Student: The target is the TnpV protein from Kocuria: MNTYGKTAQQNWMTLAPSAYQQIENPEQHFTMLGQDAMAQVQQLQTQIAGPDPMDEGYLQKVGRLQAAKNQAEEVVRENLLTPPRESWETTEEPEEETDETFQAIQAMHRAALELEDETDRA

The starting nanobody, numbered sequentially, is: QVQLVESGGGLVQAGGSLRLSCAASGFTISYYPVYWYRQAPGKEREWVAAIIGLLGITEYADSVKGRFTISRDNAKNTVYLQMNSLKPEDTAVYYCYVKPGGSYWGQGTQVTVSA

This is the structural model for those sequences.
Amino acid sequence: MNTYGKTAQQNWMTLAPSAYQQIENPEQHFTMLGQDAMAQVQQLQTQIAGPDPMDEGYLQKVGRLQAAKNQAEEVVRENLLTPPRESWETTEEPEEETDETFQAIQAMHRAALELEDETDRA
Amino acid sequence: QVQLVESGGGLVQAGGSLRLSCAASGFTISYYPVYWYRQAPGKEREWVAAIIGLLGITEYADSVKGRFTISRDNAKNTVYLQMNSLKPEDTAVYYCYVKPGGSYWGQGTQVTVSA
């Protein structure tokens, strides 16, 4: 189980213990979720980082790739590594602050898939 | 614009089956967790099932495990909830929900299970 899977398992145990108890094989479940998260981080990191700039030095490249990975991990943590909320009151309003971020993330995922698809065709 | 549209609800006798659909537009469902929730009159909206990630990992609430099955068709951008062995306690409005992005809810579809 990778670090993403371990993080998710801890989050379910802490934040959603009832849902956690219903998982028949937690080891397999969070191993699979961790593998999915790692694949999505790699896809998003590639999209966020983009092609290498022409005059980029080694340390500049390391920094750019690390920043892209950090940003990708933040997205994946929110989307995959956080359990569902078990209940909602009818009067609670949705959180709107992430709508523009949500659309940007969807666009990055779509662009990453299109880039990989074109590369495979070549 | 993100939209979720539920359908497939109705009146059914106890022990019967229904299949709910949640058609999504404005985003690709395979990248995001998609949830089913339900709300009976005078109660909080409660989680029922989830389908998570590119691998389609599924989770269920205790009250529906073994009776309900969540699935999806990525080509149609649609999530399904197959409800079998329905009980009167399953009577509720069923909503689909996408968590990231500030809570996108569908309009809901009524399921009524008569004794």
């Amino acid at each position: 189980m990778n670090t993403y899977g371990k993080t998710a398992q801890q989050n379910w145990m802490t934040l959603a213990p009832s849902a956690y108890q219903q998982i028949e094989n937690p080891e397999q479940h969070f191993t699979m979720l961790g593998q999915d998260a790692m694949a999505q981080v790699q896809q998003l990191q590639t999209q966020i980082a983009g092609p290498d700039p022409m005059d980029e030095g080694y340390l500049q490249k390391v920094g750019r790739l690390q920043a892209a990975k950090n940003q990708a991990e933040e997205v994946v943590r929110e989307n995959l590594l956080t359990p569902p909320r078990e209940s909602w009151e009818t009067t609670e309003e949705p959180e709107e602050e992430t709508d523009e971020t949500f659309q940007a993330i969807q666009a990055m995922h779509r662009a990453a898939l299109e880039l990989e698809d074109e590369t495979d065709r070549a | 614009q993100v939209q979720l549209v539920e359908s497939g609800g109705g009146l059914v006798q106890a022990g019967g089956s229904l299949r709910l659909s949640c058609a999504a537009s404005g985003f690709t469902i395979s990248y995001y967790p998609v949830y089913w929730y339900r709300q009976a009159p005078g109660k909080e909206r409660e989680w029922v099932a989830a389908i998570i990630g590119l691998l389609g990992i599924t989770e269920y609430a205790d009250s529906v495990k073994g009776r309900f099955t969540i699935s999806r068709d990525n080509a149609k951008n649609t999530v399904y909830l197959q409800m079998n062995s329905l009980k009167p306690e399953d009577t509720a409005v069923y909503y689909c929900y996408v968590k990231p992005g500030g809570s996108y809810w569908g309009q809901g579809t009524q399921v009524t299970v008569s004794a």

Tutor: All structures and binding changes here are computed predictions, unconfirmed by measurement.

Student: The first trial is F27Y, in the binder's CDR1. What happens?

Tutor: Predicted binding is essentially unchanged, so the parent sequence stays. F27 rests against target Q106, which tyrosine only grazes. Binder K99 gains a salt bridge to target E78, without a net benefit.

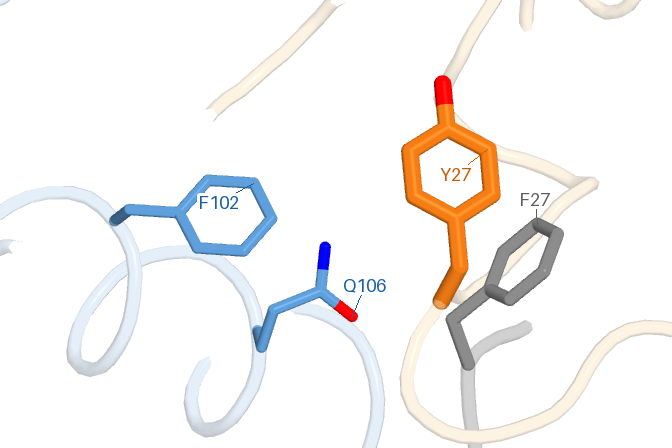
F27Y near target F102 and Q106, with the old side chain gray, the new one orange and target residues blue. Each close-up shows one of several predicted models, with close polar atoms joined by dashes; some don't hold up in repeat predictions, and the text doesn't count them.

Student: What about P100T, in CDR3?

Tutor: It ranks about level and is not kept. Proline lies against target N79 and F102, while threonine retains only F102. Elsewhere, new packing on target L80 and D36 may offset lost contacts with L113 and E24.

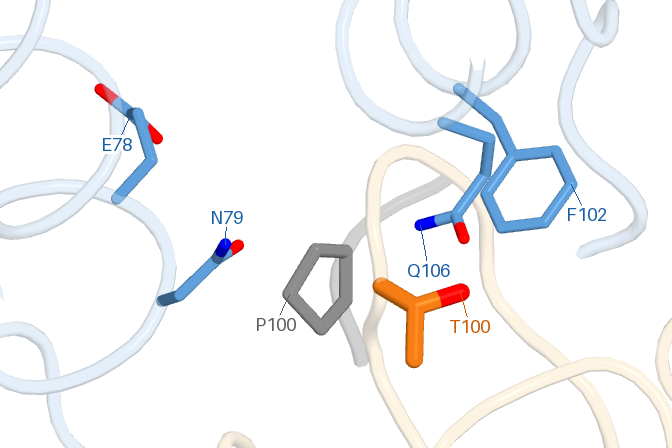
P100T with target E78, N79, F102 and Q106.

Student: And Y35V, in CDR1?

Tutor: Computed binding goes down. Y35 packs against target P84, and aromatic rings stack well on proline. Valine may be too short to substitute, though the variant has no reliable placement on the target.

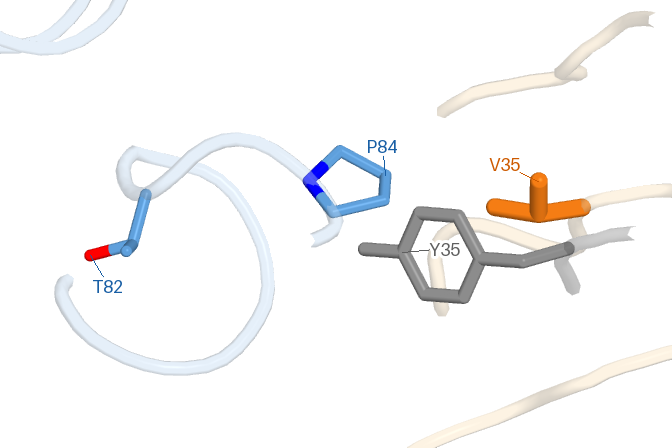
Y35V beside target T82 and P84.

Student: How does Y35L compare with the parent sequence?

Tutor: Predicted binding is much weaker, again without a trustworthy pose. Leucine is longer than valine and still hydrophobic, so greasiness alone seems unable to replace tyrosine against target P84. Y35 stays.

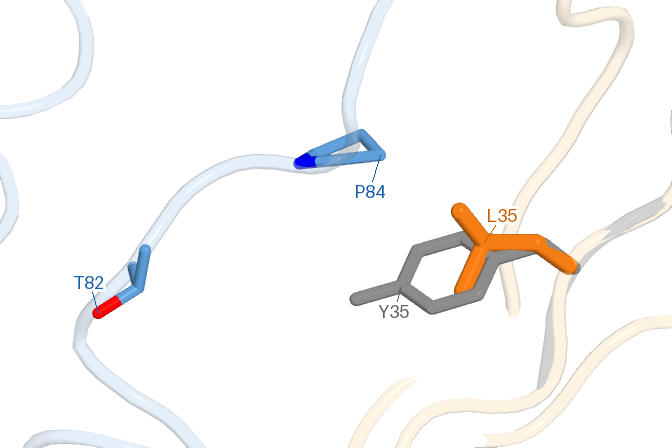
Y35L laid onto the earlier design's pose, near target T82 and P84.

Student: What does G53Y do in CDR2?

Tutor: It is predicted to impair binding severely and is dropped. G53 just brushes target D36, Q40 and L80. The variant's pose is uncertain, but the loop may need glycine's small size or unusual backbone freedom.

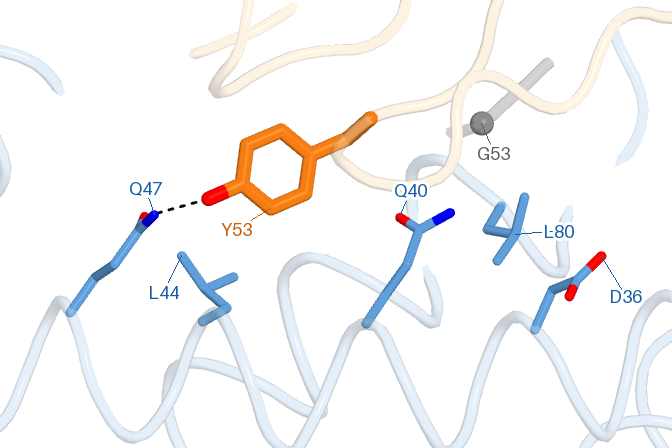
G53Y among target D36, Q40, L44, Q47 and L80.

Student: And Y31G, in CDR1?

Tutor: Predicted binding is stronger, and this becomes the parent sequence. Tyrosine packs against target H109 and L113. Glycine gives that up, but its backbone hydrogen-bonds to target Q40, and binder K99 now packs against target E78. Removing the ring may let the loop settle nearer the helix carrying Q40.

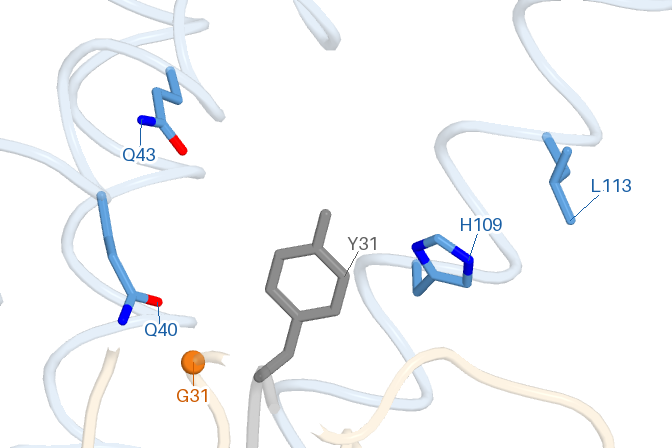
Y31G with target Q40, Q43, H109 and L113.

Student: How does L54I fare, in CDR2?

Tutor: It ranks lower, so leucine stays. Both residues hydrogen-bond to target D36 through the backbone, so the contacts don't explain the drop. Isoleucine branches closer to the backbone and may suit this loop less well.

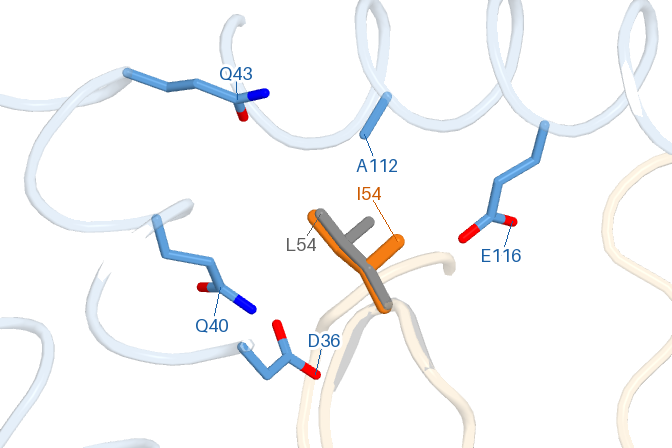
L54I near target D36, Q40 and Q43, with the old binder laid onto the new pose.

Student: What about K99H, in CDR3?

Tutor: This change is predicted to impair binding and is set aside. Lysine packs against target E78 and F102, whereas histidine hardly reaches E78. A long, flexible, positive side chain probably suits this acidic neighbor better. Binder E44 also ends up near target E89, pairing like charges.

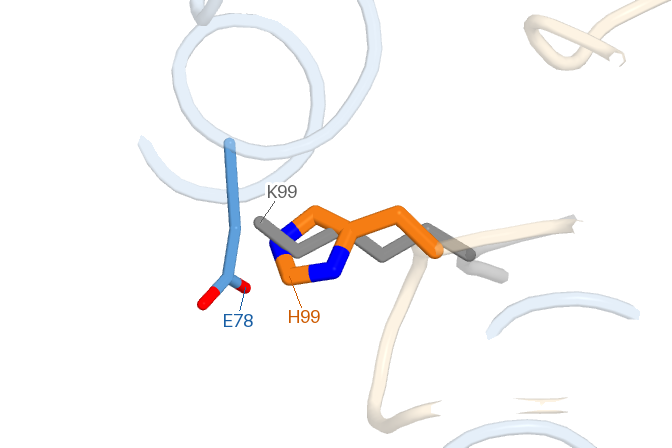
K99H beside target E78, with the old binder laid onto the new pose.

Student: And Y35H?

Tutor: Computed binding goes down, and no dependable pose emerges. Histidine offers a ring, but a smaller, more polar one. Alongside valine and leucine, this suggests that target P84 favors tyrosine's broad face, so Y35 remains.

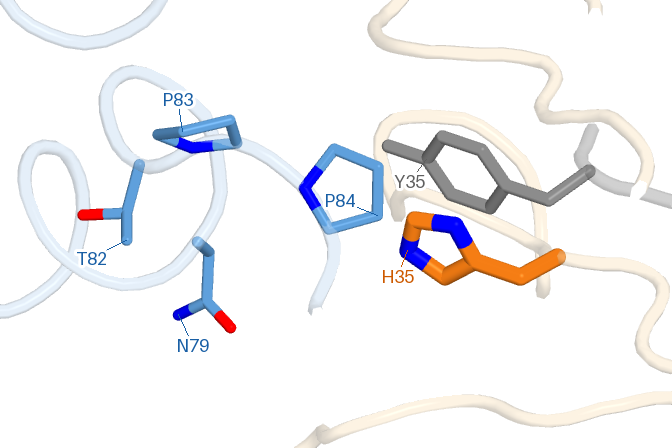
Y35H with target N79, T82, P83 and P84.

Student: What happens with I52T, in CDR2?

Tutor: It ranks far lower and is discarded. I52 packs against target W12. Threonine is also branched, but smaller and polar, and probably covers tryptophan poorly. The variant's own contacts are too uncertain to read.

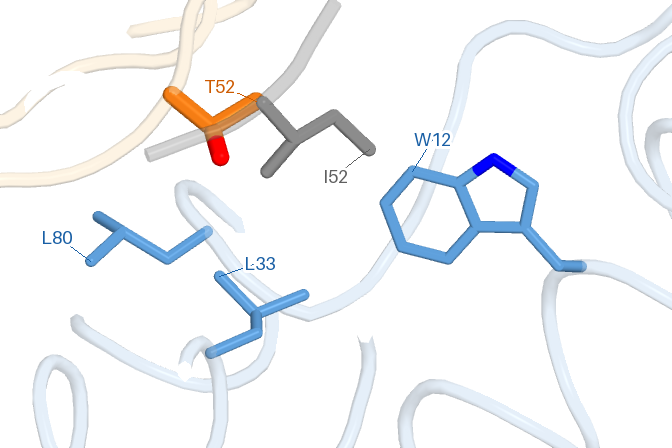
I52T near target W12, L33 and L80.

Student: How about G53P?

Tutor: Predicted binding is much weaker, with no convincing placement. Glycine only skims target D36 and Q40, but proline adds bulk and restricts the backbone. That could disturb the neighboring binder residues that hydrogen-bond to D36. Glycine stays.

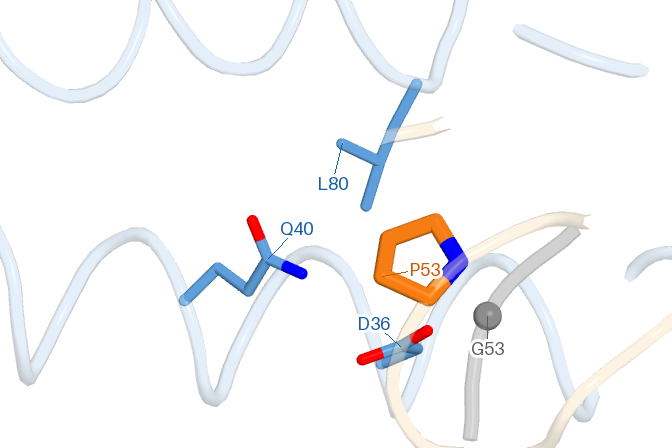
G53P with target D36, Q40 and L80.

Student: And G102P, in the binder's CDR3?

Tutor: It is predicted to improve binding and joins Y31G in the parent sequence. Glycine grazes target Q106, while proline makes no consistent target contact. Binder Y97 gains packing on target P94, although binder E44 sits near the like-charged target E89. The benefit is probably indirect, perhaps from stiffening CDR3 in a useful shape.

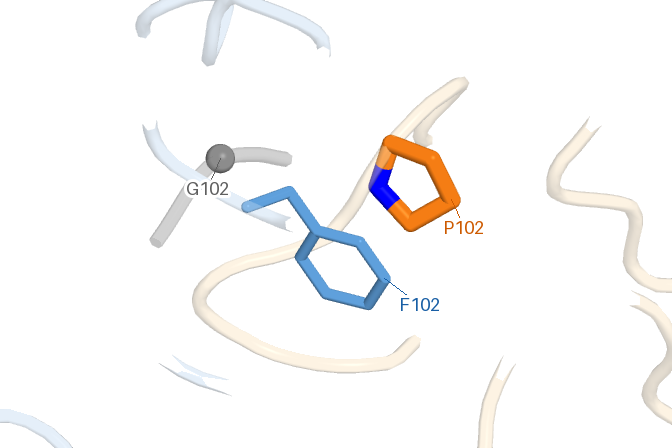
Binder G102P near target F102, with the old binder laid onto the new pose.

Student: What does K99P do in the same loop?

Tutor: Computed binding goes down sharply, so lysine stays. In this parent sequence K99 only brushes target N79, and the variant cannot be placed reliably, so contacts explain little. Like histidine, proline lacks lysine's reach and full charge, and it may also distort the loop.

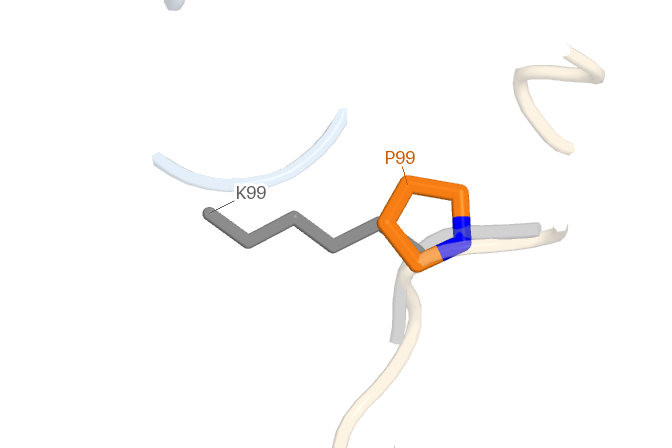
K99P laid onto the earlier design's pose, with no target residue close enough to draw.

Student: What about I57F, in CDR2?

Tutor: It ranks far below the parent sequence and is not kept. Isoleucine nestles against H29, M32 and L33 on a target helix. Phenylalanine is also hydrophobic, but its rigid ring may be too large here. No credible pose is available to check that.

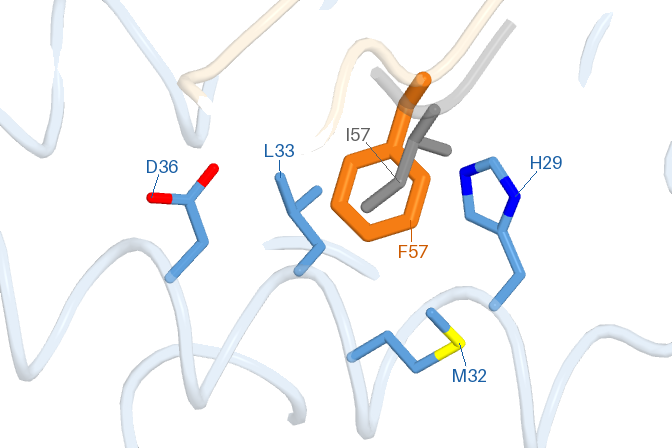
I57F against target H29, M32, L33 and D36.

Student: And Y97F, at the base of CDR3?

Tutor: Predicted binding holds about steady, and tyrosine is retained. Both rings pack on target P94. Phenylalanine also meets target W88, and the backbone of binder T28 gains a hydrogen bond to target Q106. The hydroxyl appears dispensable in this parent sequence.

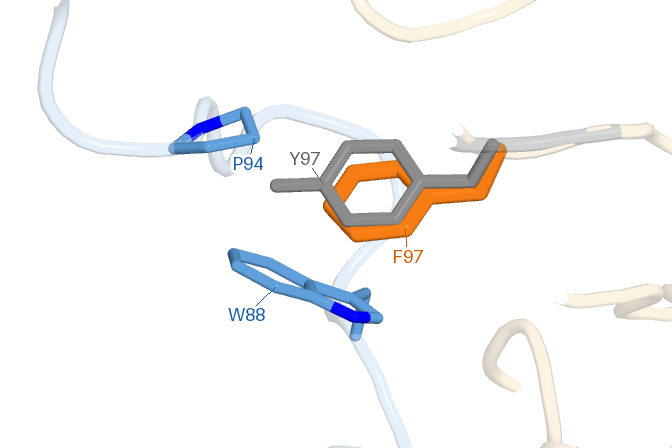
Y97F with target W88 and P94.

Student: How does G53Y fare now that Y31G and G102P are present?

Tutor: Predicted binding is again much weaker, with an unreliable pose, so it is dropped. Glycine still lies lightly against target D36, Q40 and L80. Its sparse contacts apparently do not mean there is room to fill.

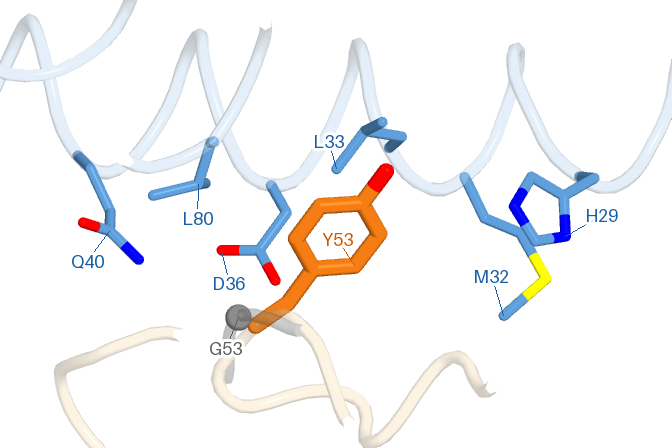
G53Y laid onto the earlier design's pose, near target H29, M32, L33, D36, Q40 and L80.

Student: What about P33Q, in CDR1?

Tutor: Computed binding goes up, and the change enters the parent sequence. Proline packs against target N79 and L80. Glutamine keeps the L80 packing and hydrogen-bonds to the target backbone at N79, L80 and T82. Its amide can both donate and accept hydrogen bonds, which probably suits the exposed backbone where this helix ends.

Binder Y97 also gains packing on target P84, and binder K99 hydrogen-bonds to the target's T82 backbone. These gains seem to outweigh what is lost: packing of binder Y37 on target R85 and binder W47 on target P84, and binder D62's hydrogen bond to target Q22.

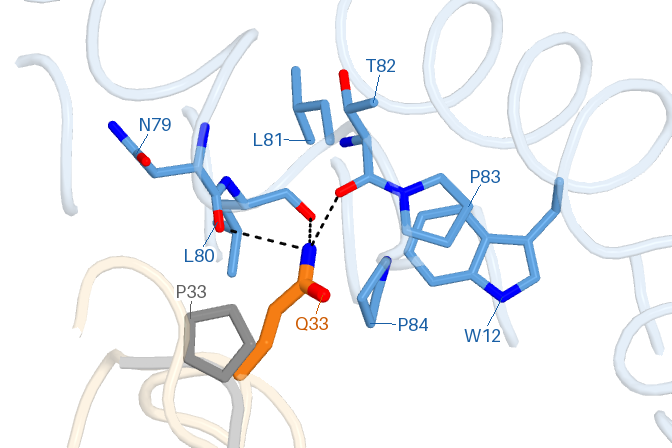
P33Q with target W12, N79, L80, T82 and P84.

Student: Which design is best overall?

Tutor: Y31G/P33Q/G102P, which has a confidently modelled interface and far stronger predicted binding than the start: QVQLVESGGGLVQAGGSLRLSCAASGFTISGYQVYWYRQAPGKEREWVAAIIGLLGITEYADSVKGRFTISRDNAKNTVYLQMNSLKPEDTAVYYCYVKPGPSYWGQGTQVTVSA

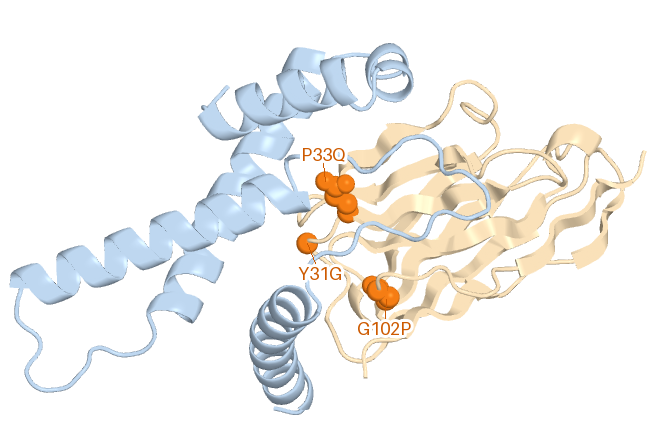
The final complex, with the target pale blue, the binder pale orange and the changed side chains as orange spheres.

Student: So what does this target want from a binder?

Tutor: On the target's helices, the predictions favor fitted hydrophobic side chains: binder I52 against W12, I57 against H29, M32 and L33, and L54 and L55 bonding to D36 through their backbones. Glycine is favored at binder 53, and at 31, where the backbone meets target Q40.

Along target E78 to P84, they favor polar reach from binder Q33 and K99, with Y35's ring against P84. In CDR3, either aromatic residue tried at 97 covers target P94, and proline is preferred at binder 102. The binder's framework residues Y37, R45, W47 and W105 hold the target loop around R85 to P94, though no trial tests them.

The predictions argue against replacing binder G53 or K99, shrinking Y35, making I52 polar, switching L54 to isoleucine or enlarging I57 to phenylalanine.